The target is the probable chemoreceptor glutamine deamidase CheD, from bacteria.

Target sequence: MTLEGNVIVGIAESAVVRVPLVLETKALGSCLGVAIYDCVAHSAGLLHAMLPERSAARSSARHKNSKFVDSGIRELVDGILKIGGKRLNLRAKIAGGANMFPSIQSSAPGIGARNYETALAVLDDLGIPLVASDVGGNYGRSVLFFTKTLQMLIKSINAADKTT

Starting minibinder sequence: MSEEELLKLIARMLKKSDATTPEEQLSMVEQLMEEAKEQIKQNPDDKSKSKEYKDFYKILSIVKKMLEKAIEESKKQ

Folding the sequences together gives this model.
């Protein structure tokens, strides 16, 4: 029961809810926060994924789908459809994917950038439009997703809150 | 980098993330540990970089254990 609180999505987790619930996730560094929602019914899910691709992980069978961007997005979509969401109504908003390691840098993209690239590829494969994104940088983010308005509130240190 | 320098770096990263509770700090530490592992994997022939990331990973794992203990102790209250 979350009538007086938000539905909290922890690291490597996801949740699917109906209106009028609010989804929240905190401490997005390189992790990606992905909201997927039905723009008519307002059913929605939020994912806090750590790594880009499930198949790239050693021993991936031991890990939740929601630990990975690719399997996590697919699982989130399935969950929304199971509670009556319609594929054609689905939209996405994304936040996170920071590079928290700027002083120890290689030539290869960090996990944050790869998380975002993977999300774009999966959403494109699923035909789900990306409505908004707030990704990159070198700072952490927290996210609230309001099912009543379909708005995502993005909070970060040293910056004004952003609603998209 | 020395152990002390690495601890200071971790503290700065936690502050930039606005991770204020032990649970939030643990989440950020786990994210940093995954990034260090990935950097080691992507630089297999650069032993200097690999050592830097391995040293960082060691310190992060100590910080992770301290945070896990703090979280567990708070549940006993």
């Amino acid at each position: 029961m979350t009538l007086e609180g938000n539905v909290i999505v922890g690291i490597a987790e996801s949740a699917v809810v109906r209106v009028p619930l609010v989804l929240e996730t905190k401490a997005l560094g390189s992790c990606l926060g992905v909201a997927i929602y039905d723009c008519v019914a307002h059913s929605a899910g939020l994912l806090h994924a750590m790594l880009p691709e499930r198949s790239a992980a050693r021993s991936s069978a031991r890990h939740k789908n929601s630990k990975f961007v690719d399997s996590g997005i697919r699982e989130l979509v399935d969950g929304i459809l199971k509670i009556g969401g319609k594929r054609l109504n689905l939209r996405a908003k994304i936040a996170g994917g920071a590079n928290m390691f700027p002083s120890i840098q290689s030539s290869a993209p960090g996990i944050g950038a790869r998380n975002y690239e993977t999300a774009l590829a999966v959403l494109d494969d699923l035909g789900i439009p990306l409505v908004a994104s707030d990704v990159g940088g070198n700072y952490g983010r927290s996210v609230l997703f309001f099912t009543k308005t379909l708005q995502m509130l993005i909070k970060s240190i040293n910056a004004a809150d952003k609603t998209t | 980098m020395s152990e002390e320098e690495l601890l200071k770096l971790i503290a700065r990263m936690l502050k930039k993330s606005d991770a204020t509770t032990p649970e939030e700090q643990l989440s950020m530490v786990e994210q940093l540990m995954e990034e260090a592992k990935e950097q080691i994997k992507q630089n297999p022939d650069d032993k200097s970089k690999s050592k830097e990331y391995k040293d960082f990973y060691k310190i992060l794992s100590i910080v992770k254990k301290m945070l896990e203990k703090a979280i567990e102790e708070s549940k006993k209250q």

All structures and binding effects described here were predicted by computation, and none was measured.

## Variant 1: K16R+Y53F

With K16R+Y53F, the binder was predicted to hold the target more firmly, and this variant became the parent, the design on which further substitutions were made. In binder helix 1, Arg16 kept the lysine's hydrogen bonds to the backbone of target Asn138 and Gly140. In helix 3, Phe53 still lay against target Ile104 and also reached Phe101, while binder Leu32 gained target Met100. Dropping the tyrosine hydroxyl may have suited this nonpolar patch, although neither substitution was tested alone.

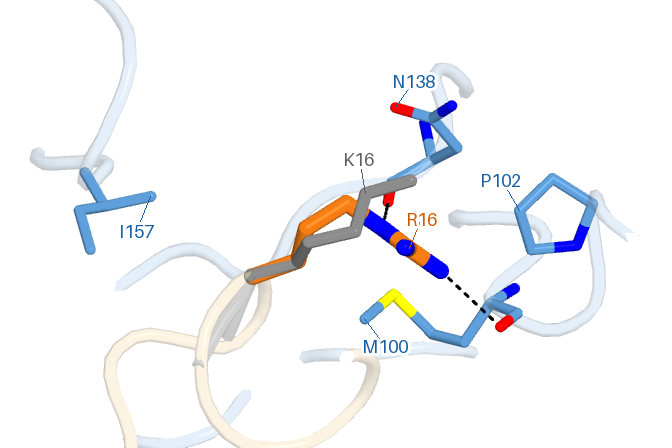
K16R, with the old side chain in gray, the new one in orange, and target Met100, Pro102, Asn138 and Ile157 in blue. Here and below, any dashes link polar atoms that lie close in one sampled model; a bond that most other predictions lack is treated as absent in the text.

## Variant 2: E35A

If E35A were made in this parent, binding would probably be severely compromised, according to the prediction, so it was not kept. Glu35, in binder helix 2, had rested against target Phe101, Gly110 and Ile111 and hydrogen-bonded to the Ile111 backbone. Alanine retained only the Phe101 contact, suggesting that the carboxylate was an important anchor in this parent.

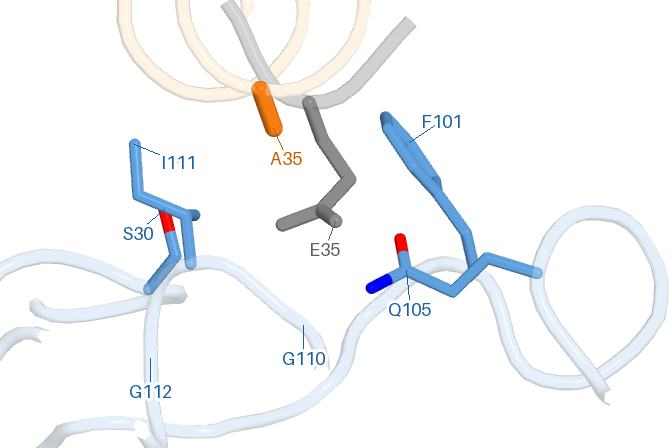
E35A beside target Ser30, Phe101, Gly110 and Ile111.

## Variant 3: D18G+M28V+Q31G+L32F

Taken as a set, D18G+M28V+Q31G+L32F appeared to strongly disfavor predicted binding, and the parent stood. In binder helix 2, Gly31 gave up the glutamine's hydrogen bonds to the backbone of target Ala27, Gly29, Ser30 and Cys31. The shorter Val28 reached only target Ala27, while Phe32 kept the leucine's partners. Gly18, in a binder loop, lost target Ile157, and binder Glu35 traded its bond to target Ile111 for one to Ser30. No single loss could be blamed.

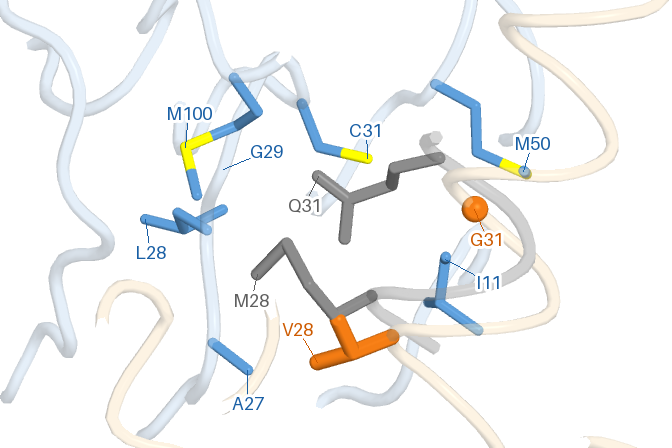
Q31G+M28V near target Ile11, Ala27, Gly29, Cys31 and Met100.

## Variant 4: M13R+E38S+Q39E+Q42A

Benchmarked against the parent, M13R+E38S+Q39E+Q42A ranked lower for predicted binding and was discarded. In binder helix 1, Arg13 left target Phe101 for Met100. In helix 2, Ser38 replaced a salt bridge to target Arg114 with a hydrogen bond, and positions 39 and 42 stayed peripheral. Binder Glu35 again lost its bond to the target Ile111 backbone, so part of the cost may have been indirect.

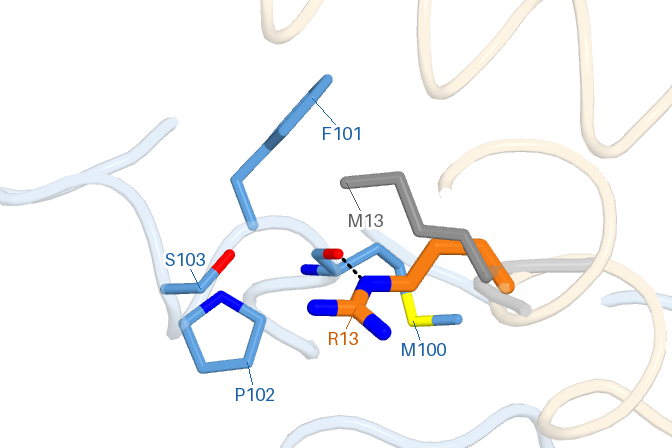
M13R beside target Met100, Phe101, Pro102 and Ser103.

## Variant 5: M13L+R16M+M28Q+E35Q

From what the model said, M13L+R16M+M28Q+E35Q likely diminished binding greatly, and the parent was retained. Binder Leu13 lost target Phe101, and Met16 lost the hydrogen bond to target Asn138. Binder Gln28 bonded to the target Ala27 backbone, but its neighbor Gln31 let go of target Ala27 and Gly29. Binder Gln35 bonded to target Ser30 instead of Ile111. Every setback so far had broken that Ile111 bond, which hinted that this parent depended on it.

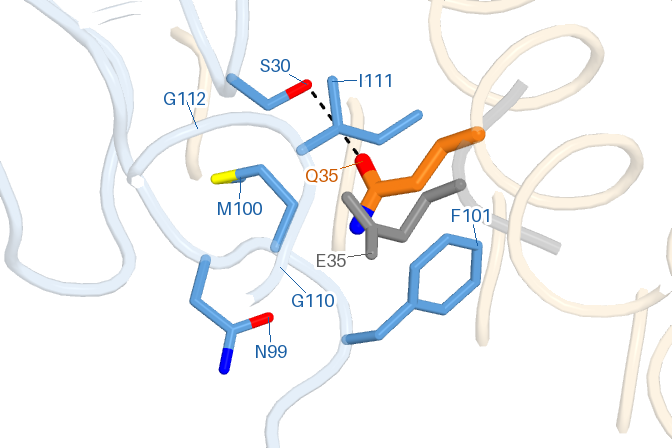
E35Q among target Ser30, Phe101, Gly110 and Ile111.

## Variant 6: D18M

Given D18M, predicted binding stayed about level, and the substitution was not adopted. Asp18 in the binder loop had touched target Ile157, whereas methionine spread across Lys155, Ser156 and Ile157. The broader contact brought no evident benefit.

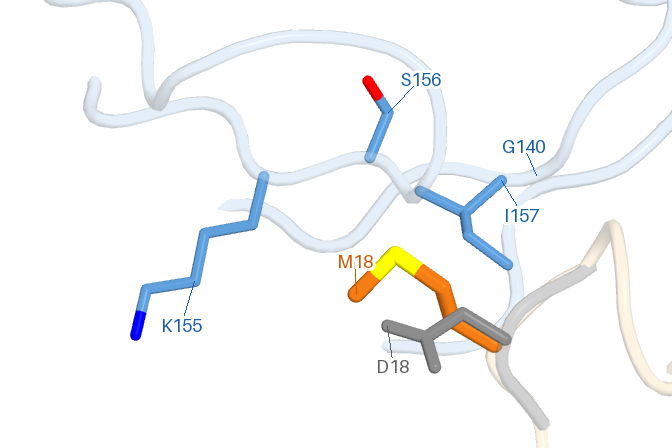
D18M alongside target Lys155, Ser156 and Ile157.

## Variant 7: M13A+K49V

With M13A+K49V, the modelled binder held the target about as firmly, leaving the parent unchanged. Binder Ala13 no longer reached target Phe101, and Val49 in helix 3 only grazed target Ser106, where the lysine had rested. Binder Leu9 picked up target Ile104. Either that compensated, or the two long side chains had contributed little.

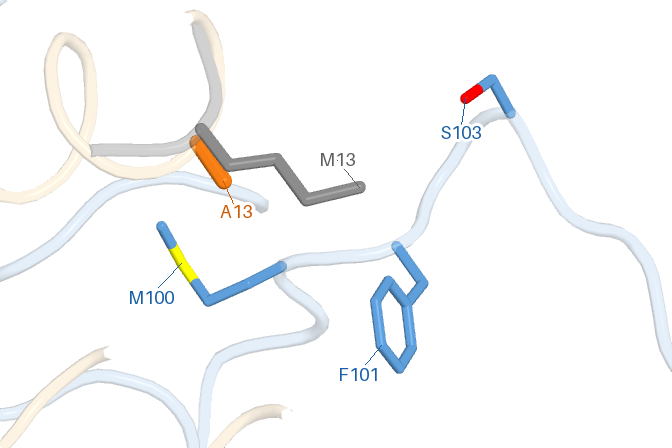
M13A near target Met100, Phe101 and Ser103.

## Variant 8: E24D+Q31G+L32Q+F56I

If E24D+Q31G+L32Q+F56I were made, binding would be expected to improve, and this variant became the parent. Binder Gly31 again surrendered the glutamine's hydrogen bonds. This time, however, the adjacent Gln32 bonded to both the backbone and side chain of target Ser30 while still lying against Met100 and Phe101. Binder Asp24 preserved the salt bridge to target Lys26, and Ile56 in helix 3 touched target Ile104 as well as Phe101. Binder Leu9 and Ile10 also closed onto target Phe101, while binder Glu35 and Phe53 left it.

Variant 3 had paired Gly31 with phenylalanine at position 32, whose side chain cannot make such bonds. Gln32 may therefore have replaced the lost polar anchor, although the accompanying substitutions differed too.

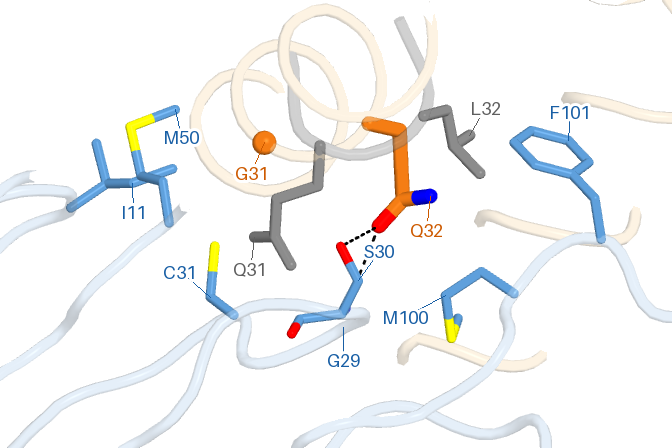
Q31G+L32Q among target Ser30, Cys31, Met100 and Phe101.

## Variant 9: E35A

Taken on its own, E35A appeared to favor predicted binding in the new parent, and it was carried forward. Binder Glu35 had hydrogen-bonded to target Ser30 and the Ile111 backbone, whereas alanine simply sat against Ile111. Those losses alone did not explain a gain. Possibly, with binder Gln32 now engaging target Ser30, the glutamate no longer repaid the cost of stripping water from its charge. The same substitution had been very damaging in variant 2, so its effect depended on the surrounding sequence.

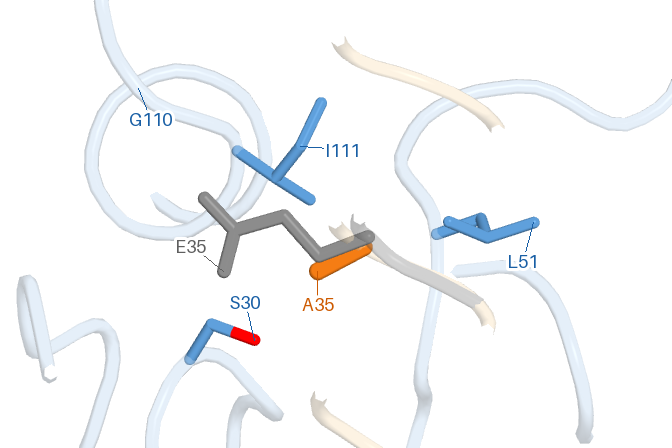
E35A beside target Ser30, Leu51, Gly110 and Ile111.

## Variant 10: E30L+D45G

Compared with the parent, E30L+D45G ranked about equally for predicted binding and was set aside. Position 30 in binder helix 2 only brushed target Ile11 and Met50 with either side chain, and loop position 45 had no lasting target contact. Both probably lay too far out to matter much.

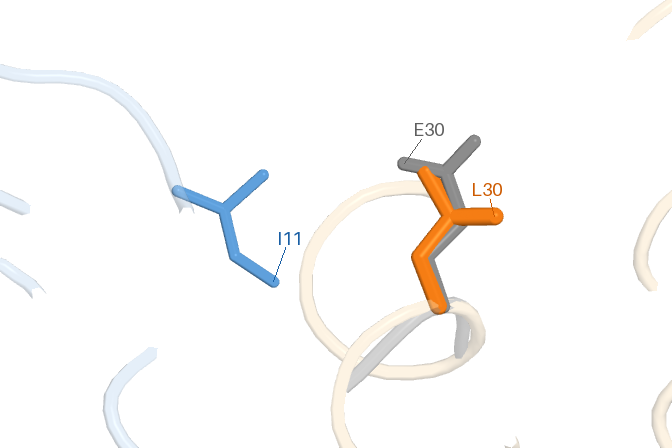
E30L near target Ile11.

## Variant 11: M13A+Q39E

According to the model, M13A+Q39E likely had little effect on binding, so the parent remained. Binder Ala13 kept the methionine's contacts with target Met100 and Phe101. Binder Glu39 exchanged a hydrogen bond to the target Pro109 backbone for bonds to Ser107 and contact with Ser106 and Ile111. Meanwhile, binder Lys49 lost its bond to target Gln105, so gains and losses along this target loop may have cancelled.

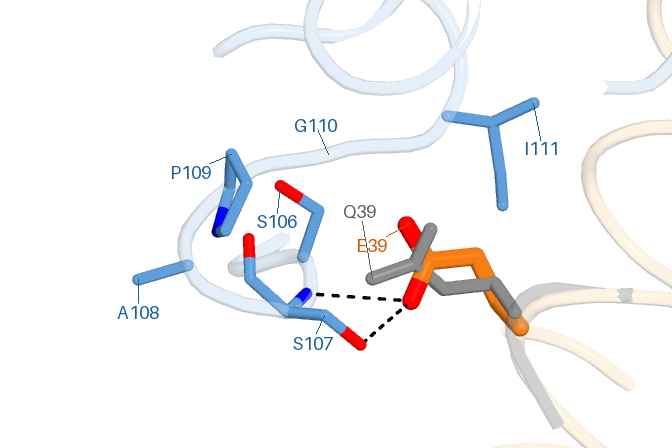
Q39E alongside target Ser106, Ser107, Pro109 and Ile111.

## Variant 12: E38A+P44K

Given E38A+P44K, computed binding held roughly steady, and neither substitution was kept. Binder Ala38 retained target Ile111 but lost Leu51 and the glutamate's salt bridge, which in this parent went to target Arg58. Binder loop position 44 stayed clear of the target. The salt bridge seemed dispensable, perhaps because binder Gln42 formed new hydrogen bonds to target Pro109 and Arg114.

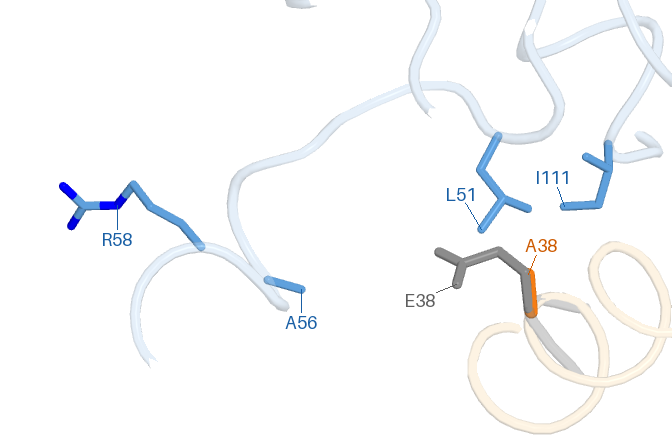
E38A near target Leu51, Ala56, Arg58 and Ile111.

## Variant 13: S17Y+D18M+Q42W+E52T

With S17Y+D18M+Q42W+E52T, the binder was predicted to hold the target far less firmly, and the variant was dropped. Ser17 in binder helix 1 had hardly met the target, whereas tyrosine lay against target Ala27 and Gly140 and hydrogen-bonded to Ala27 and Ser142. Binder Met18 shifted from target Ser156 to Ile157, binder Trp42 added target Ala108, and binder Thr52 kept target Ile104. Although binder Lys49 lost target Ser106, contacts mostly grew and did not explain the result. D18M had been neutral in an earlier parent, casting some suspicion on the bulky new rings.

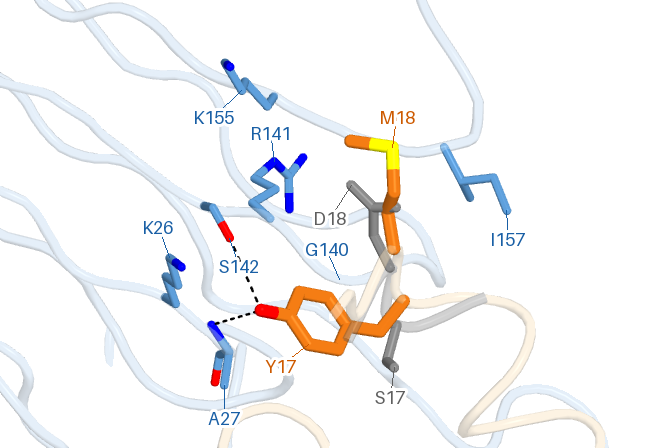
S17Y+D18M among target Ala27, Gly140, Ser142 and Ile157.

## Variant 14: A35V+E38H

If A35V+E38H were made, binding would be expected to suffer badly, so the parent stood. Binder Val35 still touched target Ile111, and binder His38 kept target Leu51 and Ile111 without the Arg58 salt bridge. Binder helix 3 also lost contacts with target Ile104 and Gln105. Since losing the salt bridge had been tolerated in variant 12, crowding by the branched valine or the histidine ring seemed a likelier cause.

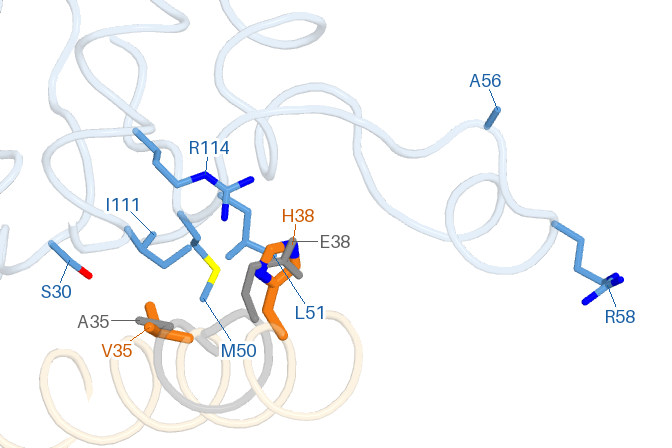
A35V+E38H near target Ser30, Leu51, Arg58 and Ile111.

## Variant 15: M13F+E38M

Taken together, M13F+E38M appeared to weigh heavily against predicted binding and were rejected. Binder Phe13 left target Phe101 and reached Gly29, Ala98 and the stretch from Asn138 to Gly140. Nearby, binder Arg16 lost its hydrogen bonds to the backbone of target Met100 and Gly140. Binder Met38 touched target Leu51 and Pro52 but could not form a salt bridge. The ring may have displaced binder Arg16, though its effect was not isolated.

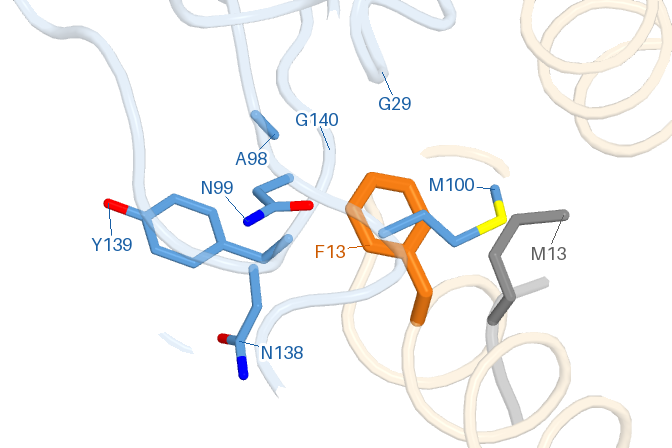
M13F among target Gly29, Ala98, Met100, Asn138 and Gly140.

## Variant 16: I10L+S27A+F53W+I56G

Set against the parent, I10L+S27A+F53W+I56G ranked far lower for predicted binding and was not kept. Binder Gly56 lost target Phe101 and Ile104, binder Trp53 lost target Ile104, and binder Leu10 only skimmed target Phe101. Position 27 in binder helix 2 remained marginal. The simplest inference was that the hydrophobic cover over these two target residues had come apart, and glycine may also have destabilized helix 3.

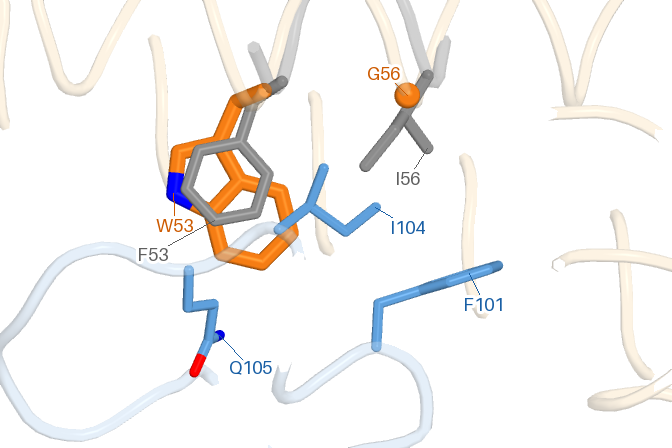
F53W+I56G near target Phe101, Ile104 and Gln105.

## The resulting design

The best design was variant 9, which carried K16R+E24D+Q31G+L32Q+E35A+Y53F+F56I. It was predicted to bind far better than the starting binder, with a confidently modelled interface.

Final sequence: MSEEELLKLIARMLKRSDATTPEDQLSMVEGQMEAAKEQIKQNPDDKSKSKEFKDIYKILSIVKKMLEKAIEESKKQ

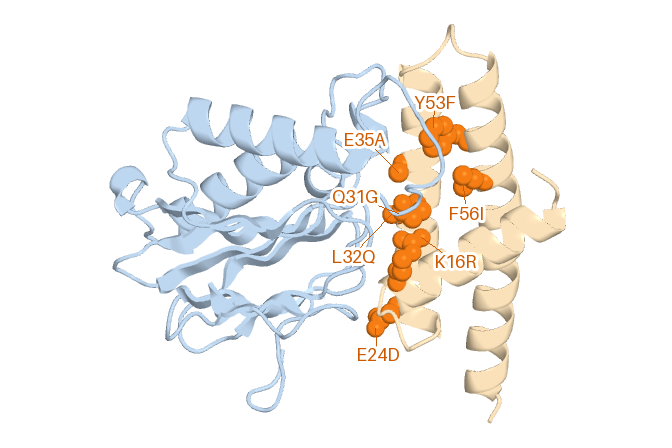
The whole final complex, with the target in pale blue, the binder in pale orange and side chains that differ from the start as orange spheres.

## What CheD wants from a binder

The predictions favored hydrophobic cover over target Met100, Phe101 and Ile104, supplied by binder Leu9, Ile10, Met13, Phe53 and Ile56. They also favored polar anchors beside that patch: binder Arg16 bonded to the backbone of target Met100, Asn138 and Gly140, and binder Gln32 bonded to target Ser30. In the design with Gly31 and Gln32, a small alanine was preferred at binder position 35, against target Ile111. With the earlier Gln31 and Leu32, glutamate was strongly preferred there.

Around this center, binder Met28 lay on target Ala27 and Gly29, and acidic binder residues 24, 34 and 38 faced target Lys26, Lys67 and Arg58, though the last pairing was dispensable. Binder positions 13 and 38 tolerated alanine, and extra contact at positions 18 and 39 brought no clear gain.

The predictions argued against uncovering target Phe101 and Ile104, or removing the glutamine at binder position 31 without a polar replacement nearby. They also disfavored variants with aromatic rings at binder positions 13, 17, 38 or 42, or valine at 35, although each of these was seen only alongside other substitutions.